# Nanobody mutations against a response regulator receiver

The target is a response regulator receiver from Cyanophyceae: MSDEKPIILSVDRNRRNSELLAQFLAKQGYQVLSAASQAEIKSVLENTNKIELVLLDISGFDRQILSLCQRLQEKAIPFVAIAAPHQAGMQQACLARGALGLLVKPLTAQNLLQLIRNLLQRA

Starting nanobody, numbered sequentially rather than by an antibody scheme: QLQLVESGGGLVQAGGSMRLSCAASGSFRIISEGWHRQAPGKQRELVAAIFLDNTYYDDSVKGRFTISRDNTKNTVYLQMNSLKVEDTAVYYCARFVLGDKYKRYWGQGTQVTVSS

Backbone model:
Amino acid sequence: MSDEKPIILSVDRNRRNSELLAQFLAKQGYQVLSAASQAEIKSVLENTNKIELVLLDISGFDRQILSLCQRLQEKAIPFVAIAAPHQAGMQQACLARGALGLLVKPLTAQNLLQLIRNLLQRA
Amino acid sequence: QLQLVESGGGLVQAGGSMRLSCAASGSFRIISEGWHRQAPGKQRELVAAIFLDNTYYDDSVKGRFTISRDNTKNTVYLQMNSLKVEDTAVYYCARFVLGDKYKRYWGQGTQVTVSS
């Protein structure tokens, strides 16, 4: 018997935000993994086979995070970019590298839950 | 299968306007829609997109181009105003579909030529 909760990876330089989001989403039936650094991201991607969605908050990272976008696209792992309003170059770069779309801060946990339900549409 | 049918391209003088249309057939769940363009010898670039209720515009077209959607016709539009010679390109409609393993579908492309 398997218990297959959908796995979401939350990438956020602010670890507290990612952990709070994970707690909220866990109550909604999702398994949420958190990563705040390139090393943590690499580890999760290498050790987890069934990530259904990545929430990528780029606001705390420099342009080196774009290599993650490229890797996600290569692995056919869907992702949504979350950005601050004045990150136009980073916004375009993420979309060019296969992001499903872009969300501009501020966002609430409820806004993200509605997005996730919409994208993953679980019975 | 999802099929995208683009229309509306052609030749226009600089300063003019043109509207591109992209109709989708089938009952697929489409979550993201956009317009891209590719000028000769250049890489394809995103021009405008709709993701849920959010829109994105490249800086080069802000204030001149408007993306919109008519859900009753399953059609997305790109209204292009104040056209410049630099806007000359093949324009492609693109849509992401879920349930088909994270796949982006492309239209055939339509040529837009802006003459000075």
């Amino acid at each position: 018997m398997s218990d297959e909760k959908p796995i979401i990876l939350s990438v956020d330089r602010n670890r507290r935000n990612s952990e709070l989001l994970a707690q909220f989403l866990a109550k909604q039936g999702y398994q949420v993994l958190s990563a705040a650094s390139q090393a943590e991201i690499k580890s999760v991607l290498e050790n987890t086979n069934k990530i259904e969605l990545v929430l990528l908050d780029i606001s705390g990272f420099d342009r080196q995070i774009l290599s993650l976008c490229q890797r996600l696209q290569e692995k056919a792992i869907p992702f949504v970019a979350i950005a601050a309003p004045h990150q136009a170059g980073m916004q375009q770069a993420c979309l060019a590298r296969g992001a499903l779309g872009l969300l501009v801060k501020p966002l609430t946990a409820q806004n993200l839950l509605q997005l996730i339900r919409n994208l993953l549409q679980r019975a | 299968q999802l099929q995208l049918v683009e229309s509306g391209g052609g030749l226009v003088q600089a300063g003019g306007s043109m509207r591109l249309s992209c109709a989708a057939s089938g009952s697929f769940r489409i979550i993201s829609e956009g317009w891209h363009r590719q000028a000769p010898g250049k890489q394809r670039e995103l021009v405008a997109a709709i993701f849920l209720d959010n829109t994105y515009y490249d800086d080069s077209v802000k204030g001149r181009f408007t993306i919109s959607r008519d859900n009753t016709k399953n059609t997305v539009y790109l209204q292009m105003n104040s056209l410049k010679v630099e806007d000359t390109a093949v324009y492609y409609c693109a849509r992401f579909v879920l349930g088909d393993k994270y796949k982006r579908y492309w239209g055939q492309g339509t040529q837009v030529t802006v003459s000075s």

All structures and effects on binding here are computed predictions, plausible but unmeasured.

## L52I

L52 in the binder's CDR2 rests against target L115. Changing it to isoleucine is predicted to be tolerated, with no clear gain. I52 keeps that contact, so the two similar side chains seem interchangeable here. The starting sequence remains the working design.

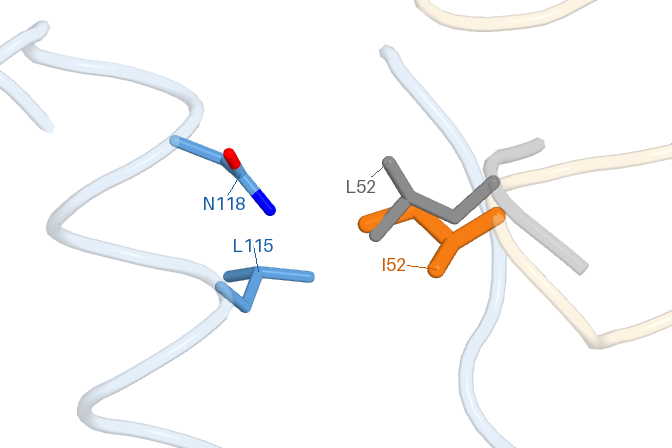
L52I beside target L115 and N118, with the old side chain gray, the new one orange and target residues blue. Throughout, dashed lines are the polar contacts of just the one model drawn; the text follows the consensus of the predictions, so the two can differ.

## F51S, L98I and Y102N

Binder F51 covers target V80, L100, G101, L103 and L115. In CDR3, L98 touches target L119, while Y102 lies against A76, I77, P78 and L100 and hydrogen-bonds to the G98 backbone. Substituting serine, isoleucine and asparagine, respectively, is predicted to weaken binding. The variant cannot be placed reliably, perhaps because small polar residues cannot replace the rings on this hydrophobic surface.

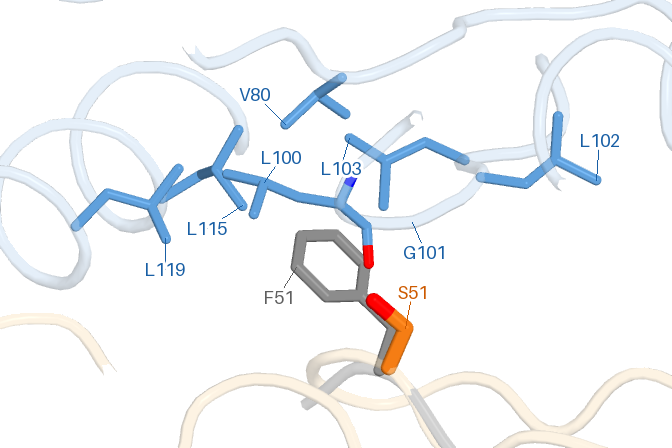
F51S, overlaid on the earlier pose, near target V80, L100 and L115.

## I31Y and S32M

Both mutations enlarge CDR1 residues: I31 contacts target L100 and L119, and S32 hydrogen-bonds to the backbone of that same L100. The result is a large predicted loss, with no dependable pose. Crowding is a possible cause, but the two effects cannot be separated.

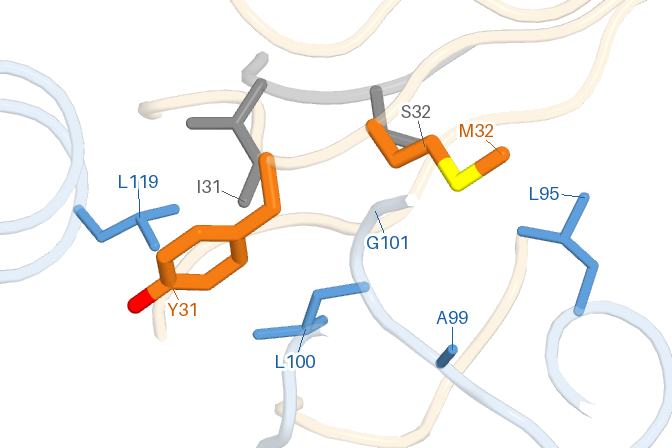
I31Y and S32M near target A99, L100 and L119.

## D100G, K101R and Y102L

Binder D100 and K101 have no steady target contact, whereas Y102 sits by target P78 and bonds to the G98 backbone. Replacing them with glycine, arginine and leucine leaves predicted affinity about the same, and the working design stands. R101 only grazes target I51. Leucine retains target P78 and L100, suggesting that the tyrosine's ring and hydrogen bond are dispensable.

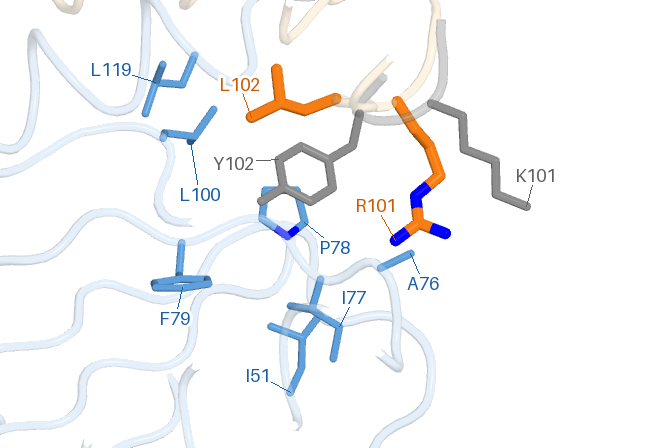
Y102L and K101R with target I51, P78 and L100.

## F51Y and Y102W

This variant adds a hydroxyl to binder F51, on the hydrophobic patch around target V80, and enlarges the Y102 ring beside target P78. It underperforms in silico and has no trustworthy pose. Either the added polarity or the added bulk could be responsible.

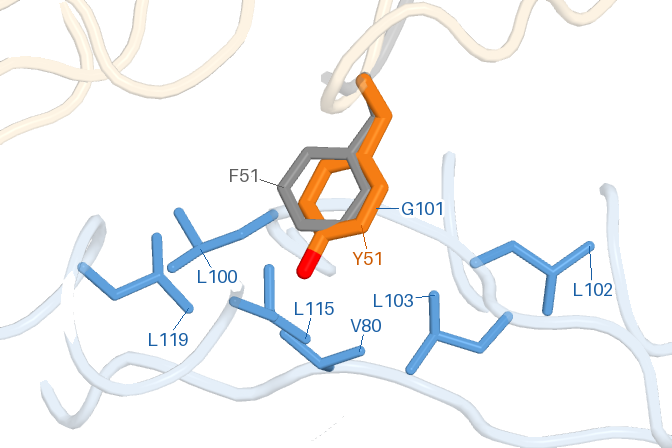
F51Y among target V80, L100, L103 and L115.

## F51Y, N54L and Y102F

Here F51Y, at the same patch, accompanies N54L, at a CDR2 position that brushes target L102 and L103, and Y102F, which removes the hydroxyl from the residue bonded to target G98. Predicted affinity is much lower, and the binding arrangement is uncertain. F51Y becomes a suspect because the previous variant also carries it.

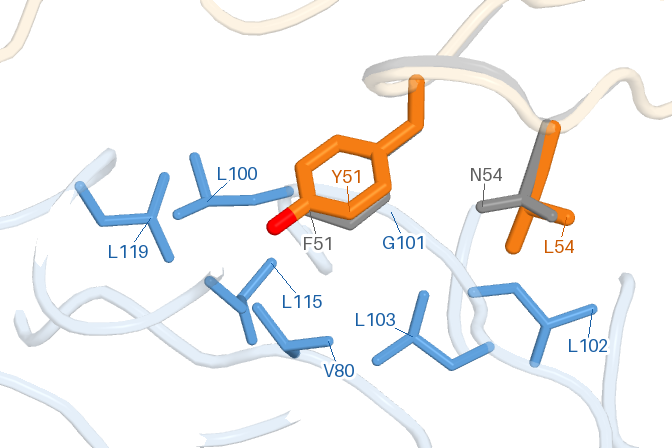
F51Y and N54L, overlaid on the earlier pose, by target V80, L102 and L103.

## I31V and Y102L

I31V shortens the CDR1 side chain touching target L100 and L119, and Y102L replaces the ring beside target P78. The pair is predicted to be advantageous and becomes the working design.

V31 keeps target L119, and binder L102 meets target P78 and L120. Binder S32 now also leans on target L100, and L98 reaches target L120 and Q121. Smaller hydrophobic residues may let the loops settle better, although neither mutation is tested alone.

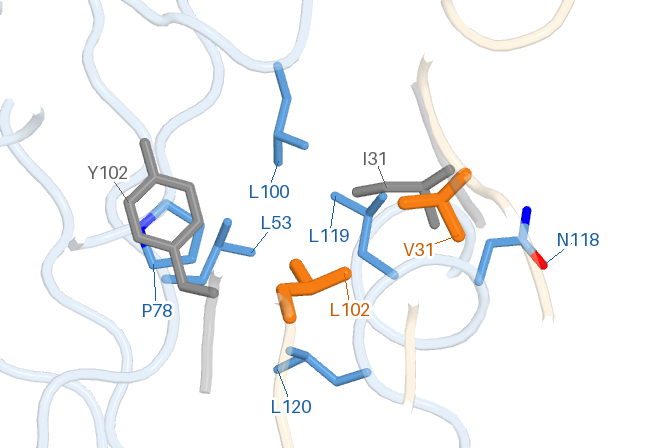
Y102L and I31V near target P78, L119 and L120, with the old binder overlaid on the new pose.

## F51Y

F51Y is now the only mutation, at the binder ring covering target V80, L100, G101, L103 and L115. It is predicted to be severely damaging, and no reliable pose emerges. Since only a hydroxyl is added, the likely explanation is that this nonpolar patch lacks room or a hydrogen-bond partner for it.

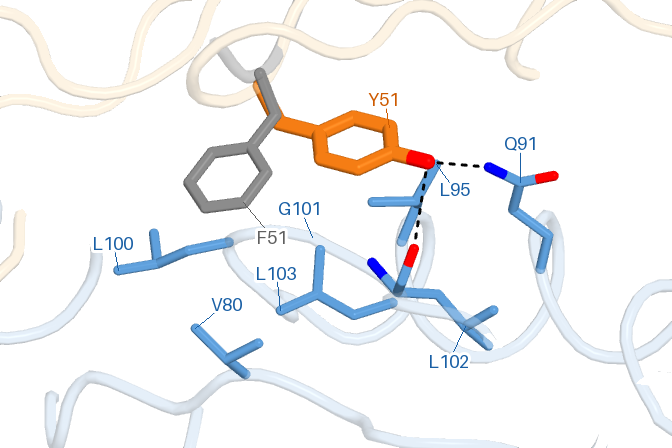
F51Y with target V80, L95, L100 and G101.

## I30T, S32R and D100G

Binder I30 and D100, which become threonine and glycine, make little or no target contact. S32, which becomes arginine, touches target L100 and bonds to its backbone. The variant outperforms the working design in silico, and all three mutations carry forward.

The pose shifts. R32 bonds to the target A99 backbone while lying against L100, and binder R29 gains a bond to the target L119 backbone, although binder D58 loses one to Q92. T30 and G100 make no steady contact. Arginine's long stem and polar tip may suit this loop, but its contribution is not isolated.

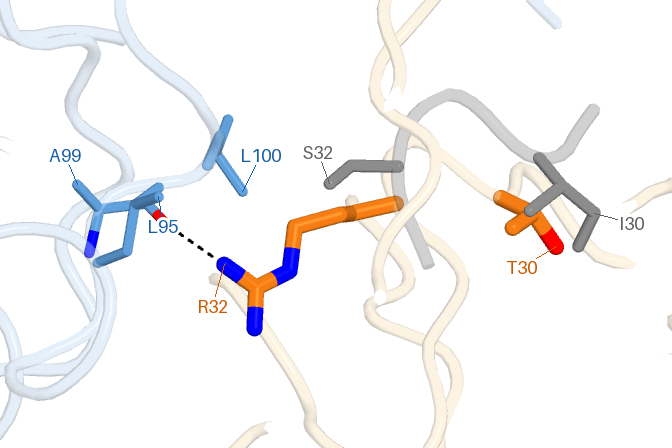
S32R and I30T with target L95, A99 and L100.

## R32Y, F51M and Y56D

These mutations replace the binder arginine bonded to target A99, the phenylalanine on the hydrophobic patch and the CDR2 tyrosine against target L95. Together they are predicted to weaken binding greatly. The new contacts cannot be read with confidence, but losing both CDR2 rings and putting a charge near a leucine are plausible costs.

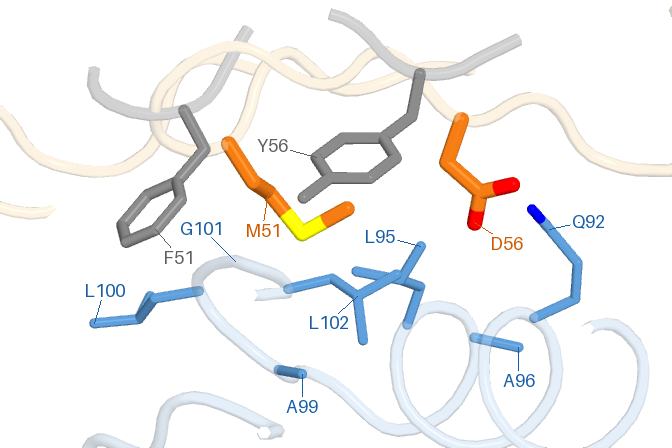
F51M and Y56D near target Q92, L95 and L100.

## L98T

In the working design, binder L98 contacts target P78. Threonine here gives a predicted gain and is kept. T98 sits against target L119 and hydrogen-bonds to its backbone, suggesting that a small polar side chain suits this helix end. Elsewhere, binder R32 adds a bond to the target L100 backbone, D58 regains target Q92, and K101 meets target E52, while a few other contacts lapse.

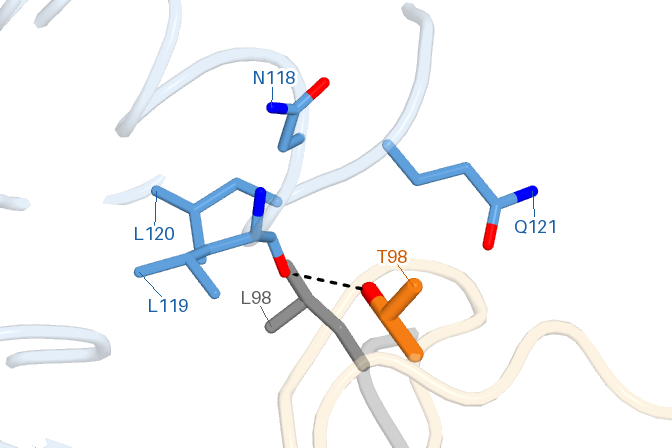
L98T beside target N118 through Q121, with the old binder overlaid on the new pose.

## Y56W and G100D

Y56W enlarges the binder ring on target Q91 and L95, and G100D restores aspartate where glycine skims target L120 and Q121. Predicted affinity is lower. W56 contacts target Q92 and L95, while D100 just reaches target E52 and binder K101 loses its contact there. Repulsion between the acids or a poorer ring fit could explain the loss.

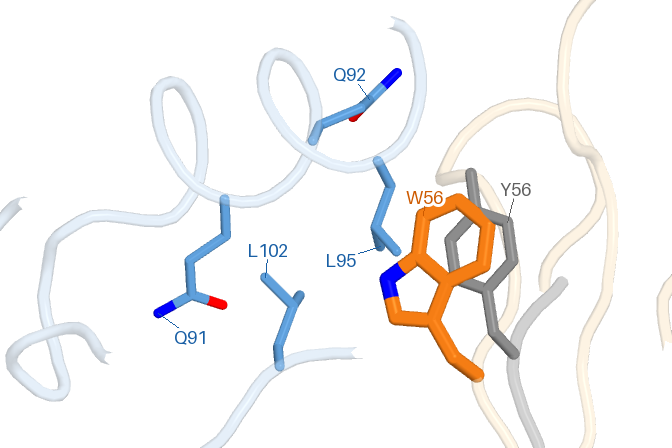
Y56W beside target Q91, Q92 and L95.

## R32E, F51D and G100R

Acids replace binder R32, bonded to the target A99 and L100 backbone, and F51, on the hydrophobic patch. Arginine replaces the lightly contacting G100. The variant underperforms by a wide margin in silico and lacks a credible pose. Burying aspartate is probably costly, and glutamate cannot donate arginine's hydrogen bonds.

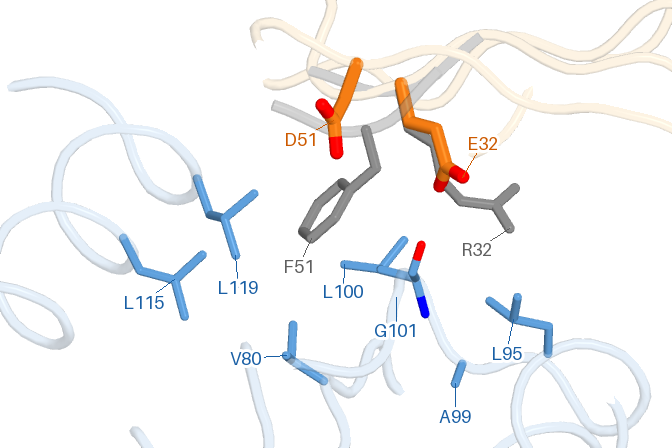
F51D and R32E, overlaid on the earlier pose, near target V80, A99 and L100.

## L102M

Binder L102 nestles against target P78, L119 and L120. Methionine in its place is predicted to be damaging. M102 trades target L120 for L100, and binder F51 loses target L115. Leucine's branched, less flexible side chain may seat the binder better.

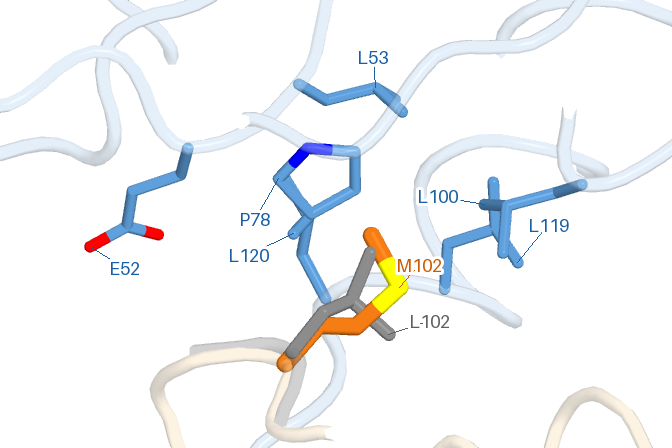
L102M among target P78, L100, L119 and L120.

## N54E and F96G

N54E changes a binder position without steady target contact, and F96G removes a CDR3 ring that rests on target L100. The predicted loss is large. Neither new residue holds a contact. The missing ring is the likelier cause, perhaps compounded by a looser loop, though N54E may contribute.

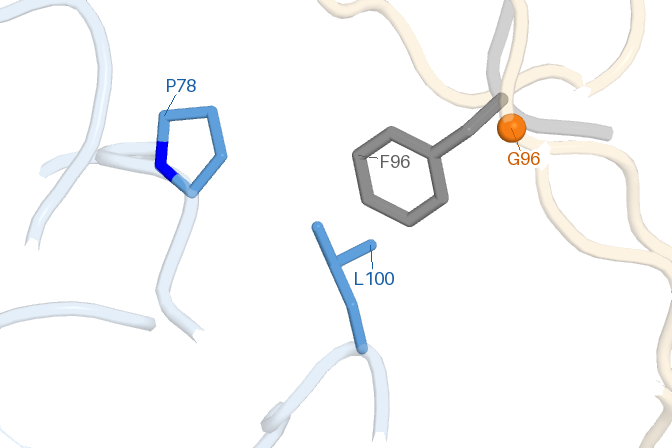
F96G near target P78 and L100.

## G100L

Binder G100 only brushes target L120 and Q121. Leucine is predicted to be tolerated without benefit, so glycine stays. The new side chain finds no steady partner, which may explain the neutral result despite some rearranged contacts elsewhere.

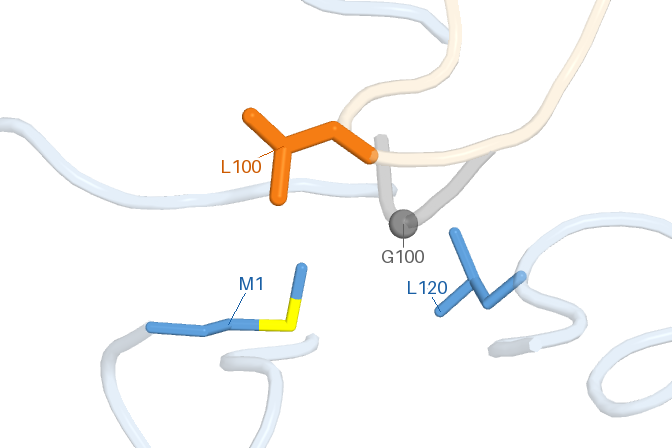
G100L with target M1 and L120.

## The final design

The best design carries I30T, I31V, S32R, L98T, D100G and Y102L. It far outperforms the start in silico, with a confidently modelled interface.

Final sequence: QLQLVESGGGLVQAGGSMRLSCAASGSFRTVREGWHRQAPGKQRELVAAIFLDNTYYDDSVKGRFTISRDNTKNTVYLQMNSLKVEDTAVYYCARFVTGGKLKRYWGQGTQVTVSS

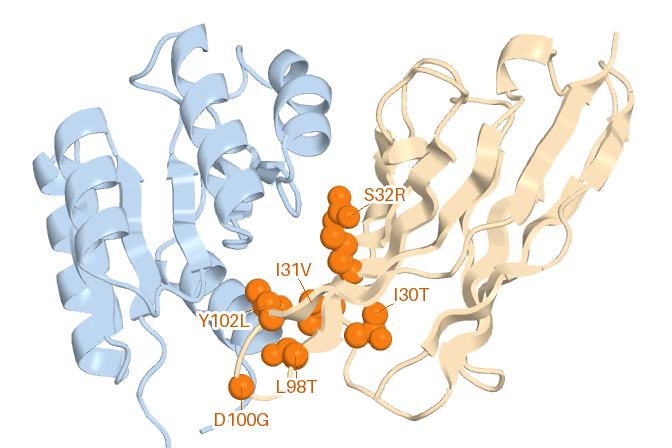
The final complex, with the target pale blue, the binder pale orange and side chains that differ from the start as orange spheres.

## What the predictions favor

The predictions favor hydrophobic cover for target V80, L100, L115 and L119, supplied by binder F51 with F96 and V31. Binder L46 and Y56 cover target L95, and leucine at 102 fits against target P78, L119 and L120 better than methionine.

Around this core, they favor hydrogen-bond donors that reach the target backbone: binder R29 to N118, R32 to A99 and L100, and T98 to L119. Binder D58 also bonds to target Q92. Only L98T shows its benefit in isolation. Binder position 52 accepts isoleucine, and 100 accepts leucine.

The main thing to avoid is replacing F51, even with tyrosine, as every variant that does so is a predicted loss. Combined mutations give less certain warnings against removing F96, replacing Y56, enlarging residue 31 or putting an acid at 32.